The target was a CoA-binding domain-containing protein from Gemmataceae.

Target sequence, possibly a single domain of the protein: MAQPTIAIIGASADRAKFSNKAIRAYLKAGYTVYPVHPTATTIEGLTVYPNVAALPVSQLDRASLYLPPAIGVTVLPDLAKLQIGELYLNPGADGPEVIAKAQELGLNALQACSLIAAGFHDDPDA

Starting minibinder sequence: QKRYRKKELIEKLRKVALKYYGDDPEKMAKAEEFLERMLRTNPNYENYTISEGFLLLKMYVGPDF

In silico complex, binder last:
């Protein structure tokens, strides 16, 4: 059976950042990980996609948002075009405008941390 | 690690917030904001440990994105 999939939206090559920790956590958890960032090309040895529309899939088990609410709210329409199991709105990304838009679009959004959802409470390599 | 019901977790996290942010009024205000949001918007925190709750607090107080 295929590996579970996750998109990390707001990915970073900086290993101290939460989104990088999430990439490494989900790799350890056996996920196929799709990092999304507008200008980076490679993060943790993975191909990076410039936006959600560029993702090479029509379905994701999880998507995780590491973006300020004003930016994150603009990404939701493209996410709604995919079949997404769970959309994680991490603390700091879970502004009321993001929550309201996710509800409007029918996204299964959770105000939750995707690191905790993968079984980690901090850096997975610590 | 022990899991706590929401009210008890919030009380324990407030003590942690005071320890780490108590001398930084801006960060402490954000920590109190997060604890208020936990109380009002997430009814299922009874599944979190102190370590998990502290991770959530750190992300909210200092989102690095």
């Amino acid at each position: 059976m295929a590996q579970p999939t996750i998109a990390i939206i707001g990915a970073s090559a900086d290993r101290a950042k939460f989104s990088n920790k999430a990439i490494r956590a989900y790799l350890k958890a056996g996920y196929t990980v799709y990092p999304v960032h507008p200008t980076a090309t490679t993060i943790e040895g993975l191909t990076v996609y410039p936006n959600v529309a560029a993702l090479p899939v029509s379905q994701l088990d999880r998507a995780s948002l590491y973006l300020p609410p004003a930016i994150g709210v603009t990404v939701l329409p493209d996410l709604a075009k995919l079949q997404i199991g769970e959309l994680y709105l991490n603390p700091g990304a879970d502004g009321p405008e993001v929550i309201a838009k996710a509800q409007e679009l029918g996204l299964n959004a959770l105000q939750a941390c995707s690191l905790i959802a993968a079984g980690f409470h901090d850096d997975p390599d610590a | 690690q022990k899991r706590y019901r929401k009210k008890e977790l919030i009380e324990k996290l407030r003590k942690v917030a005071l320890k780490y942010y108590g001398d930084d009024p801006e960060k402490m205000a954000k920590a109190e904001e997060f604890l208020e949001r936990m109380l009002r918007t997430n009814p299922n925190y009874e599944n979190y440990t102190i370590s998990e709750g502290f991770l959530l607090l750190k992300m909210y107080v200092g989102p690095d994105f």

All complexes described here were modeled, and every binding outcome is a prediction drawn from them rather than a measurement.

The first round combined M59W and F65S. Met59, in the binder's third helix, lay against the target's Phe18, Tyr66, Asn90, Pro91 and Cys113, while the terminal Phe65 met target residues Tyr66, Leu67, Gly92 and Ala93. For this pair, predicted binding was far lower than for the starting design, which remained the parent. The variant could not be placed reliably on the target. Tryptophan may have crowded one site, or serine may have left the other unfilled.

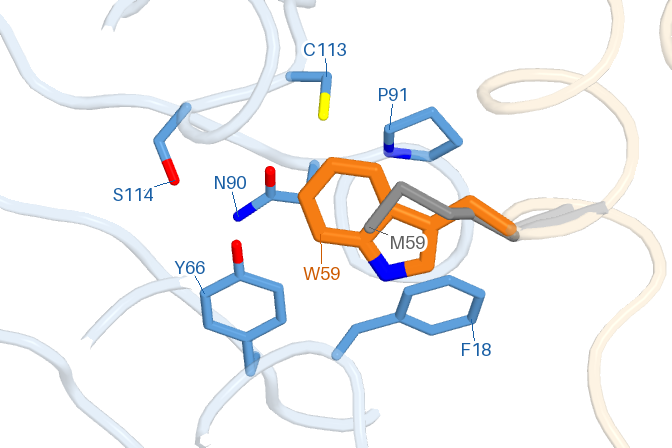
M59W laid onto the parent's pose near target Phe18, Tyr66 and Pro91, with the old side chain gray, the new one orange and target residues blue. Here and below, any dashes link polar atoms that lie close in one sampled model; the discussion ignores those that don't recur across predictions.

The second round made the replacement D64N in the binder's tail. Asp64 rested against the target's Lys17 and Phe18, hydrogen bonding to Lys17 through its own backbone and to the backbone of Phe18. This variant was predicted to bind worse. Asn64 only grazed Lys17, although binder Tyr60 reached target Gly92. A carboxylate probably suited this lysine-bearing loop better than a neutral amide of similar shape.

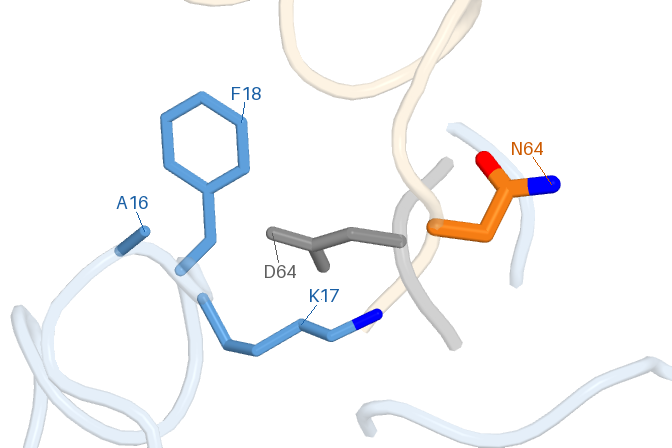
D64N beside target Ala16, Lys17 and Phe18.

Round three tested F65L, exchanging the ring that lay against target Tyr66, Leu67, Gly92 and Ala93. The modeled effect on binding was unfavorable. Leu65 gained Pro68 but lost Ala93; elsewhere, binder Tyr60 met Gly92 and Ser51 left the target's His121. Hydrophobicity alone seemed insufficient, perhaps because a flat ring fitted this surface more closely.

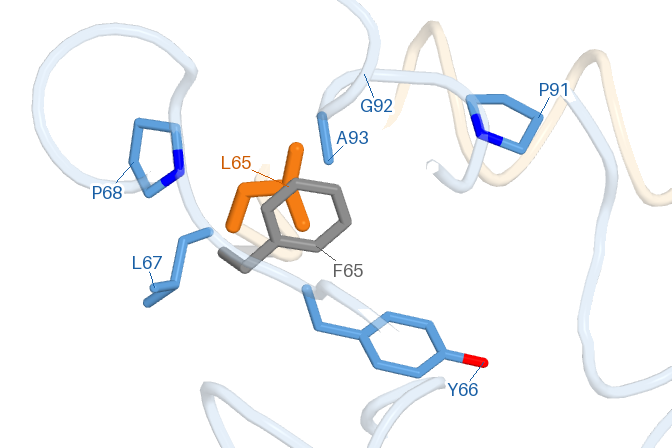
F65L among target Tyr66, Leu67, Pro68, Gly92 and Ala93.

Round four paired L56F with Y60W in the third helix. Leu56 touched the target's Pro91, Cys113 and Ile116, and Tyr60 also leaned on Pro91. The pair was predicted to render the binder far less potent than the parent. No dependable complex emerged. Enlarging both side chains may have overfilled the space around Pro91, though neither could be blamed individually.

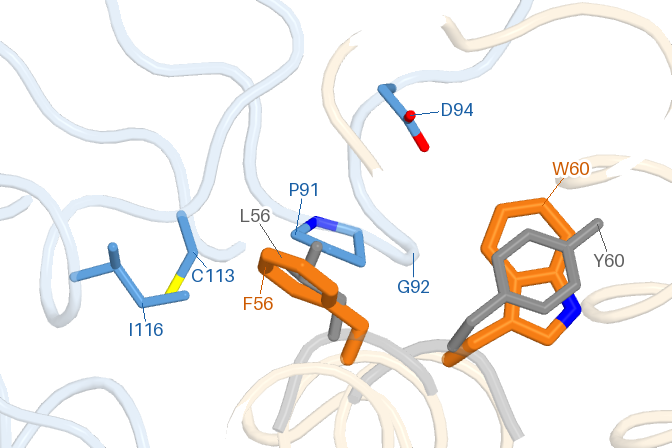
L56F and Y60W near target Pro91, Cys113 and Ile116.

Round five tried L56A, shortening the same leucine beside target Pro91, Cys113 and Ile116. When it was introduced, predicted binding held about steady, and the parent was retained. Ala56 merely brushed Pro91 and Ile116. In the tail, Asp64 formed a salt bridge with target Lys17 and traded its earlier bond to Phe18 for one between backbones, while Phe65 made a backbone bond with Ser19. The leucine's bulk appeared dispensable.

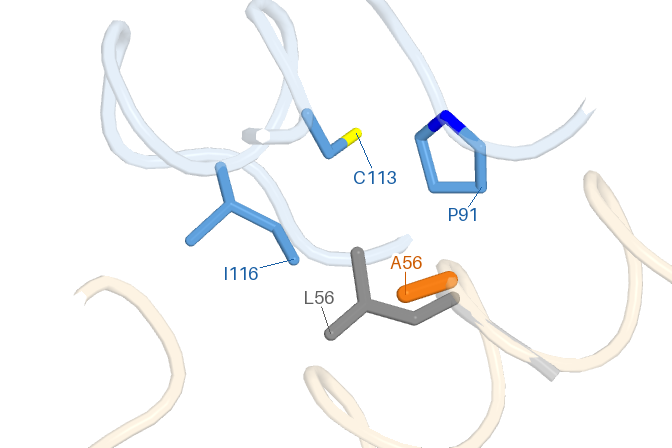
L56A facing target Pro91, Cys113 and Ile116.

In round six, F65R put a positive charge in place of the ring adjoining target Tyr66, Leu67, Gly92 and Ala93. Predicted binding was much lower. Arg65 only skimmed those residues, along with Ser19 and Pro91. Asp64 lost its hydrogen bond to Phe18, although binder Asn42 reached target Gln111. The largely nonpolar patch probably offered little to compensate a guanidinium group for leaving water.

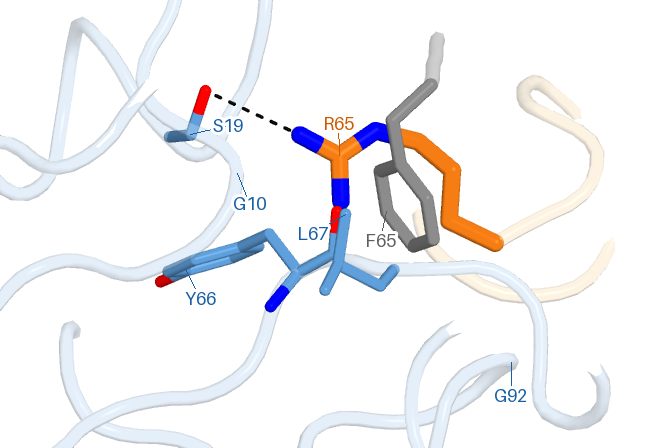
F65R near target Ser19, Tyr66, Leu67 and Gly92, with the parent laid onto the new pose.

Round seven introduced L55R in the third helix, where Leu55 nestled among the target's Phe18, Cys113, Leu115, Ile116 and His121. The variant was expected to bind far worse, and modeling found no trustworthy arrangement for it. A long, charged side chain was presumably hard to accommodate in so hydrophobic a site.

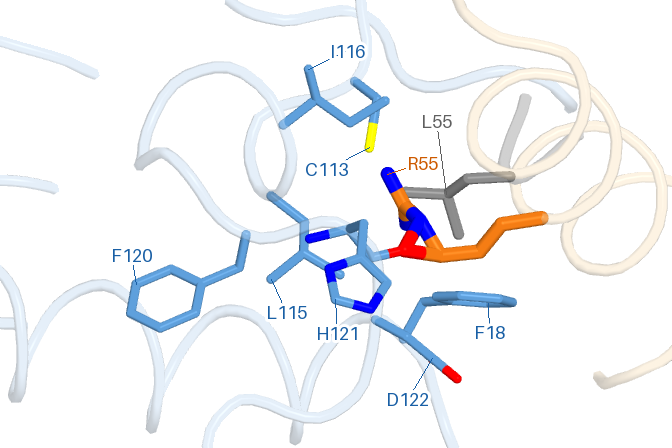
L55R among target Phe18, Leu115, Ile116 and His121.

Round eight made T41I in the loop after the binder's second helix, where Thr41 had no lasting contact with the target. The predicted effect was favorable, and the variant became the parent. Ile41 lightly touched target Gln111, while Leu56 lost Cys113. Extra nonpolar surface may have helped seat the loop against the strand carrying Gln111, but so faint a contact explained little.

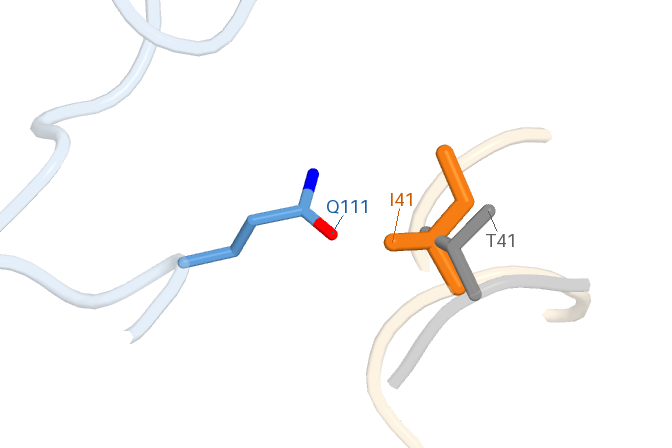
T41I beside target Gln111.

Round nine combined M59S and P63T. Met59 spanned target Phe18, Tyr66, Asn90, Pro91 and Cys113, and Pro63, in the binder's tail, lay against Gly92. Together the replacements were predicted to leave the binder far less potent, and no reliable pose was obtained. Serine may have vacated the methionine's site, and losing proline may have loosened the tail; the two effects were not separated.

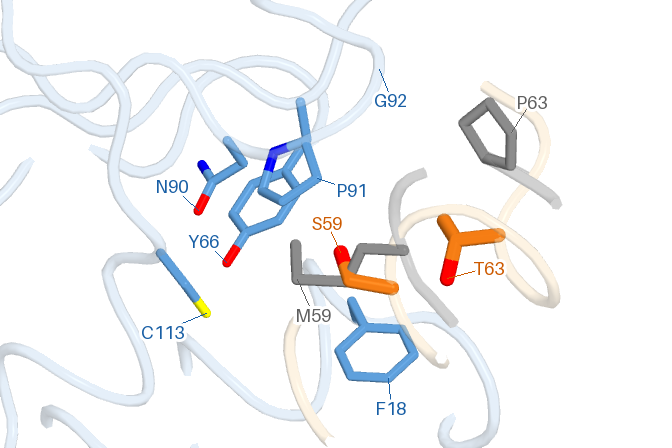
M59S and P63T near target Phe18, Tyr66, Pro91 and Gly92.

Round ten tested N44H at a binder loop position with no consistent target contact. When it entered the parent, predicted binding declined. His44 settled against the target's Leu110 and Ala112, but these added contacts did not account for the loss.

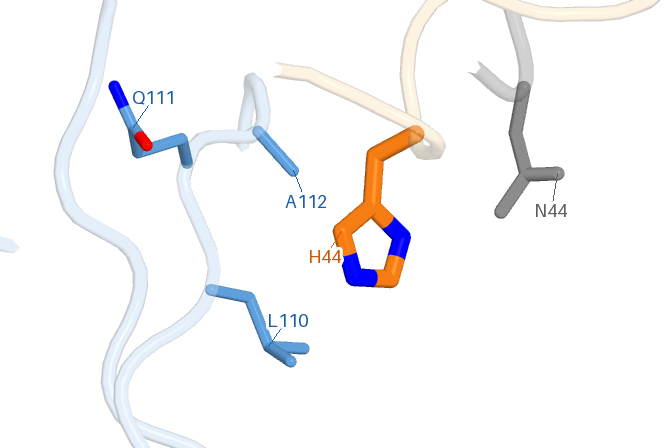
N44H beside target Leu110, Gln111 and Ala112.

In round eleven, Y48L replaced a loop tyrosine that rested on the target's Ile116. Predicted binding was higher, and the replacement was carried forward with T41I. Leu48 itself kept no stable contact, yet binder Ile41 closed on Gln111, and Asn44 and Tyr45 both reached Ala112. Exchanging the ring for leucine may have let the preceding loop draw nearer to the target.

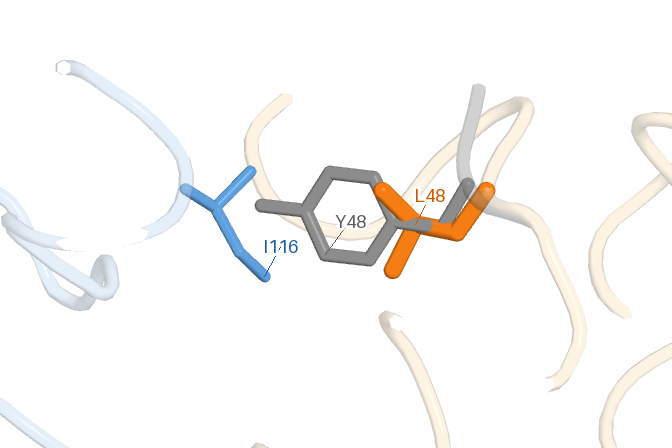
Y48L near target Ile116.

Round twelve tried F65M, with Phe65 now touching target Tyr66, Leu67, Pro68, Gly92 and Ala93. This variant was predicted to bind worse than the parent. Met65 abandoned the patch and instead hydrogen bonded through its backbone to target Lys21, while Asp64 lost its backbone bond to Lys17. As with leucine and arginine, the missing aromatic ring seemed the likeliest cause.

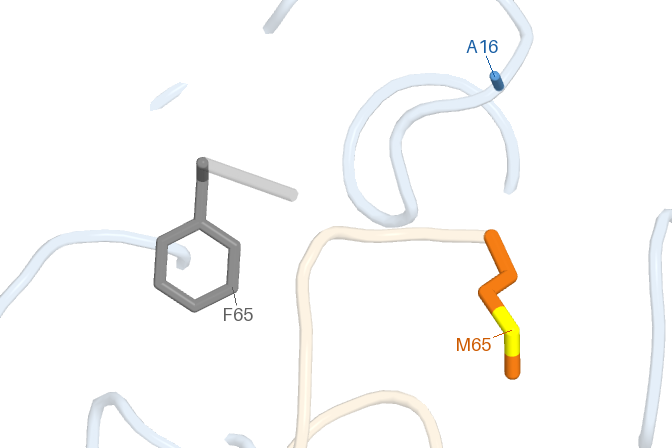
F65M near target Ala16, with the parent laid onto the new pose.

Round thirteen brought N44H and L56A together. In this parent, Asn44 touched target Gln111 and Ala112 and hydrogen bonded to the Gln111 backbone, while Leu56 met Pro91, Cys113 and Ile116. The computed effect on binding was favorable, and both replacements were kept. His44 now lay against Ala112, Cys113 and Ile116 and bonded to the Cys113 backbone, whereas Ala56 only grazed Pro91 and Ile116. Leu48 reached Ile116, although Met59 lost Cys113 and Phe65 lost Pro68.

Neither replacement had helped alone in earlier parents. The small alanine may have opened room for histidine beside Cys113 and Ile116, but Y48L had also arrived in the meantime and could have positioned the loop.

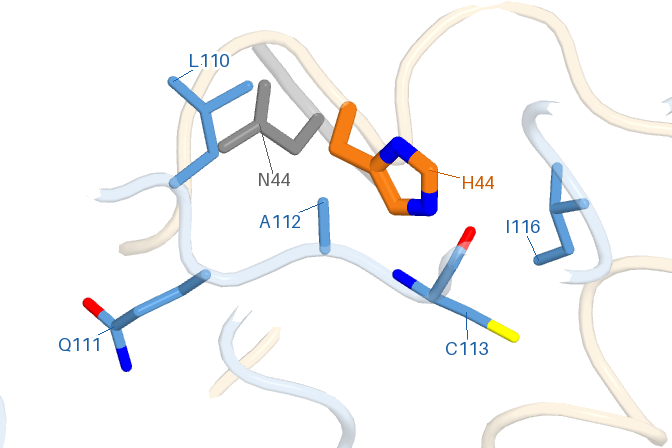
N44H alongside target Ala112, Cys113 and Ile116.

Round fourteen joined Q1G with L55F. The binder's Gln1 brushed target His121, and Leu55 now contacted Phe18, Leu115 and Phe120. The pair was expected to make the binder less potent. Gly1 had no persistent contact, while Phe55 spread across Phe18, Cys113, Leu115, Ile116, His121 and Asp122. Binder Leu48 lost Ile116, and Met59 lost Tyr66. The larger ring may have displaced its neighbors, though a contribution from Q1G could not be excluded.

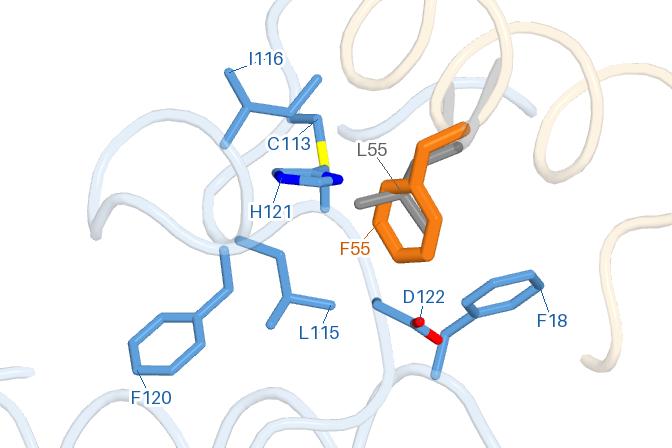
L55F among target Phe18, Leu115, Ile116, His121 and Asp122.

Round fifteen combined F34L and T49M. Phe34, in the binder's second helix, leaned on target Pro91, whereas the loop residue Thr49 made no regular contact. When both were introduced, predicted binding declined sharply, and the complex could not be modeled with confidence. Aromatic rings pair well with proline, so losing Phe34 was a plausible cause, but Thr49 may also have helped start the third helix.

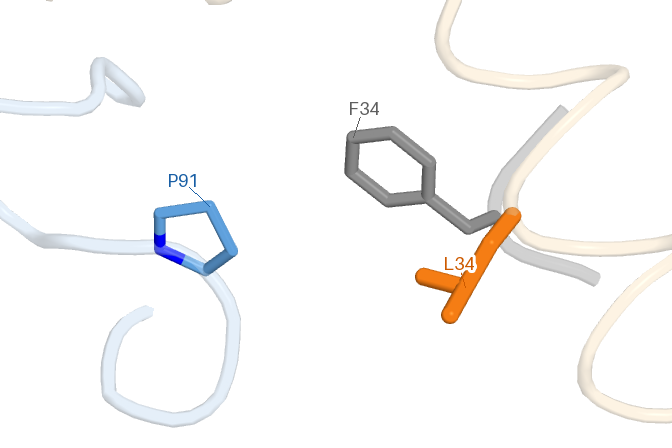
F34L near target Pro91, with the variant laid onto the parent's pose.

Round sixteen made H44V, removing the histidine that touched target Ala112, Cys113 and Ile116 and bonded to the Cys113 backbone. Predicted binding was lower. Val44 retained only Ala112. Being shorter and unable to hydrogen bond through its side chain, valine apparently could not do what histidine did in this parent.

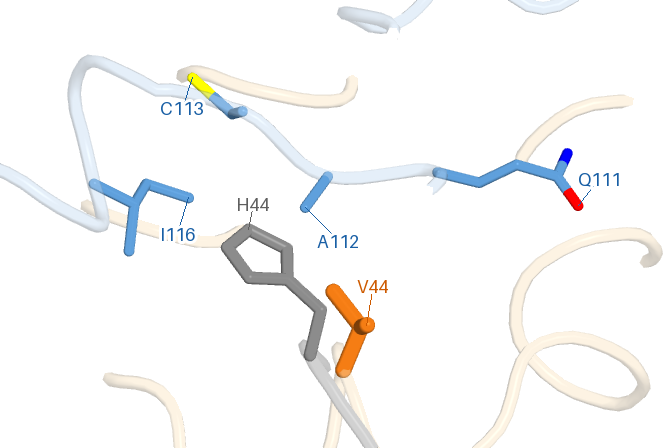
H44V beside target Ala112, Cys113 and Ile116.

Round seventeen tested L55E at the leucine held by target Phe18, Leu115 and Phe120. The variant was predicted to bind far worse. Glu55 lay instead against His121 and Asp122, and binder Ile41 lost Gln111. The carboxylate gave up the hydrophobic contacts and approached another acid. Taken with L55R, this suggested that the site tolerated neither sign of charge.

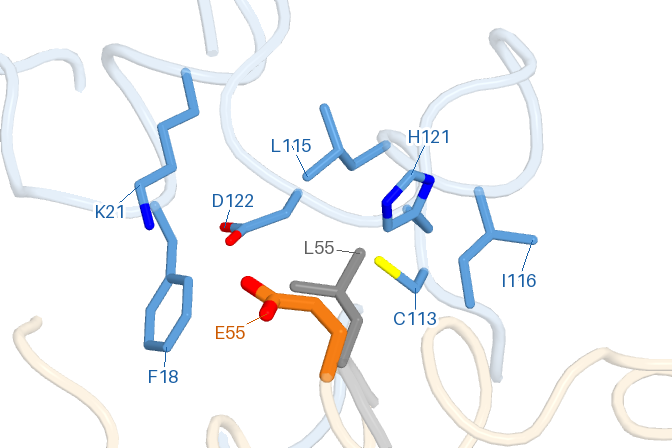
L55E near target Phe18, Leu115, His121 and Asp122.

In round eighteen, L48I exchanged the leucine resting on target Ile116 for its isomer. The predicted effect was strongly unfavorable. Ile48 held no steady contact. In the tail, Asp64's earlier bond to Phe18 gave way to a backbone pairing, and Phe65 formed backbone bonds with target Phe18 and Ser19. Branching next to the main chain may have distorted the loop, since losing Ile116 alone had not been costly in round eleven.

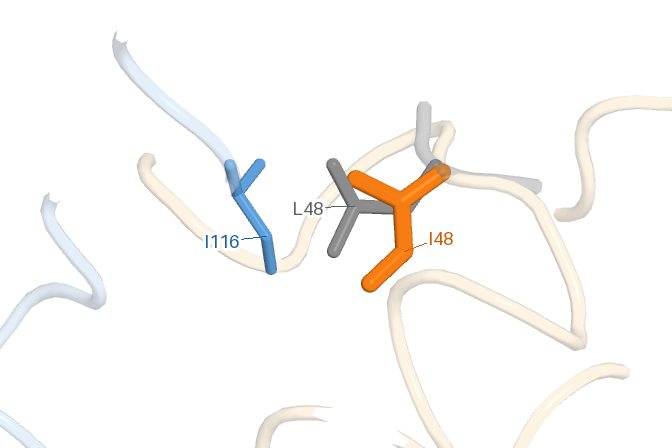
L48I near target Ile116.

Round nineteen introduced Q1L, replacing the terminal glutamine that grazed target His121. It was predicted to leave the binder about equally potent, and the parent was kept. Leu1 found no lasting partner, while Leu55 gained His121. The amino terminus seemed to contribute little to recognition.

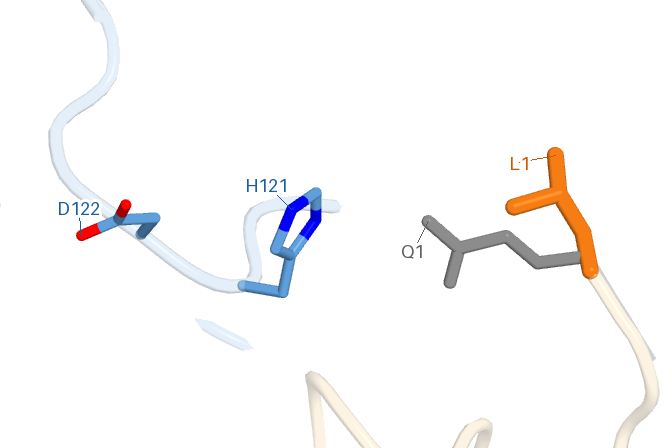
Q1L near target His121 and Asp122.

The best design was therefore that of round thirteen, carrying T41I, N44H, Y48L and L56A. It was predicted to bind far better than the starting design, and its interface was modeled with confidence.

Final minibinder sequence: QKRYRKKELIEKLRKVALKYYGDDPEKMAKAEEFLERMLRINPHYENLTISEGFLALKMYVGPDF

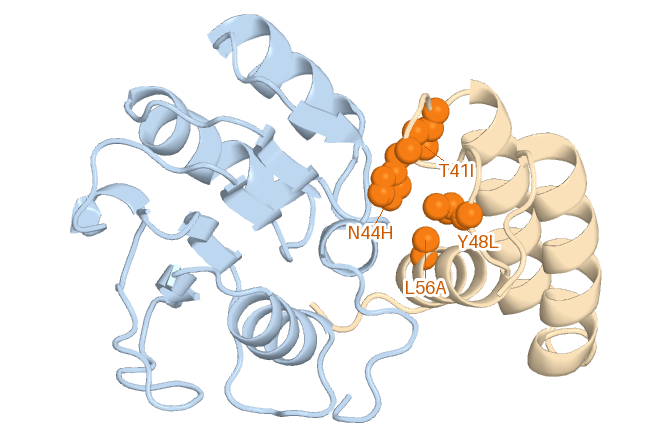
The whole final complex, with the target pale blue, the binder pale orange and side chains that differ from the start shown as orange spheres.

For this target, the predictions favored a nonpolar core of closely matched shape. Binder Leu55 belonged against target Phe18, Leu115 and Phe120, and Met59 against Phe18, Tyr66, Asn90 and Pro91. Binder Phe34 and Tyr60 supplied rings around Pro91, although the evidence for these and for Met59 came only from paired replacements. In the tail, the models preferred an acid at position 64, beside target Lys17 and Phe18, and phenylalanine at 65, against Tyr66, Leu67, Gly92 and Ala93. Binder Arg37 made a salt bridge with target Asp94, and Glu52 touched Ile116 and His121, but neither was varied.

The predicted gains came along the target's stretch from Gln111 to Ile116. There the models favored isoleucine at binder position 41, leucine at 48, and histidine at 44 bonding to the Cys113 backbone, the last only in the company of Leu48 and a small Ala56. They disfavored charge at 55, nonaromatic residues at 65, a neutral amide at 64, valine at 44 and isoleucine at 48, and they gave no support to adding bulk along the third helix.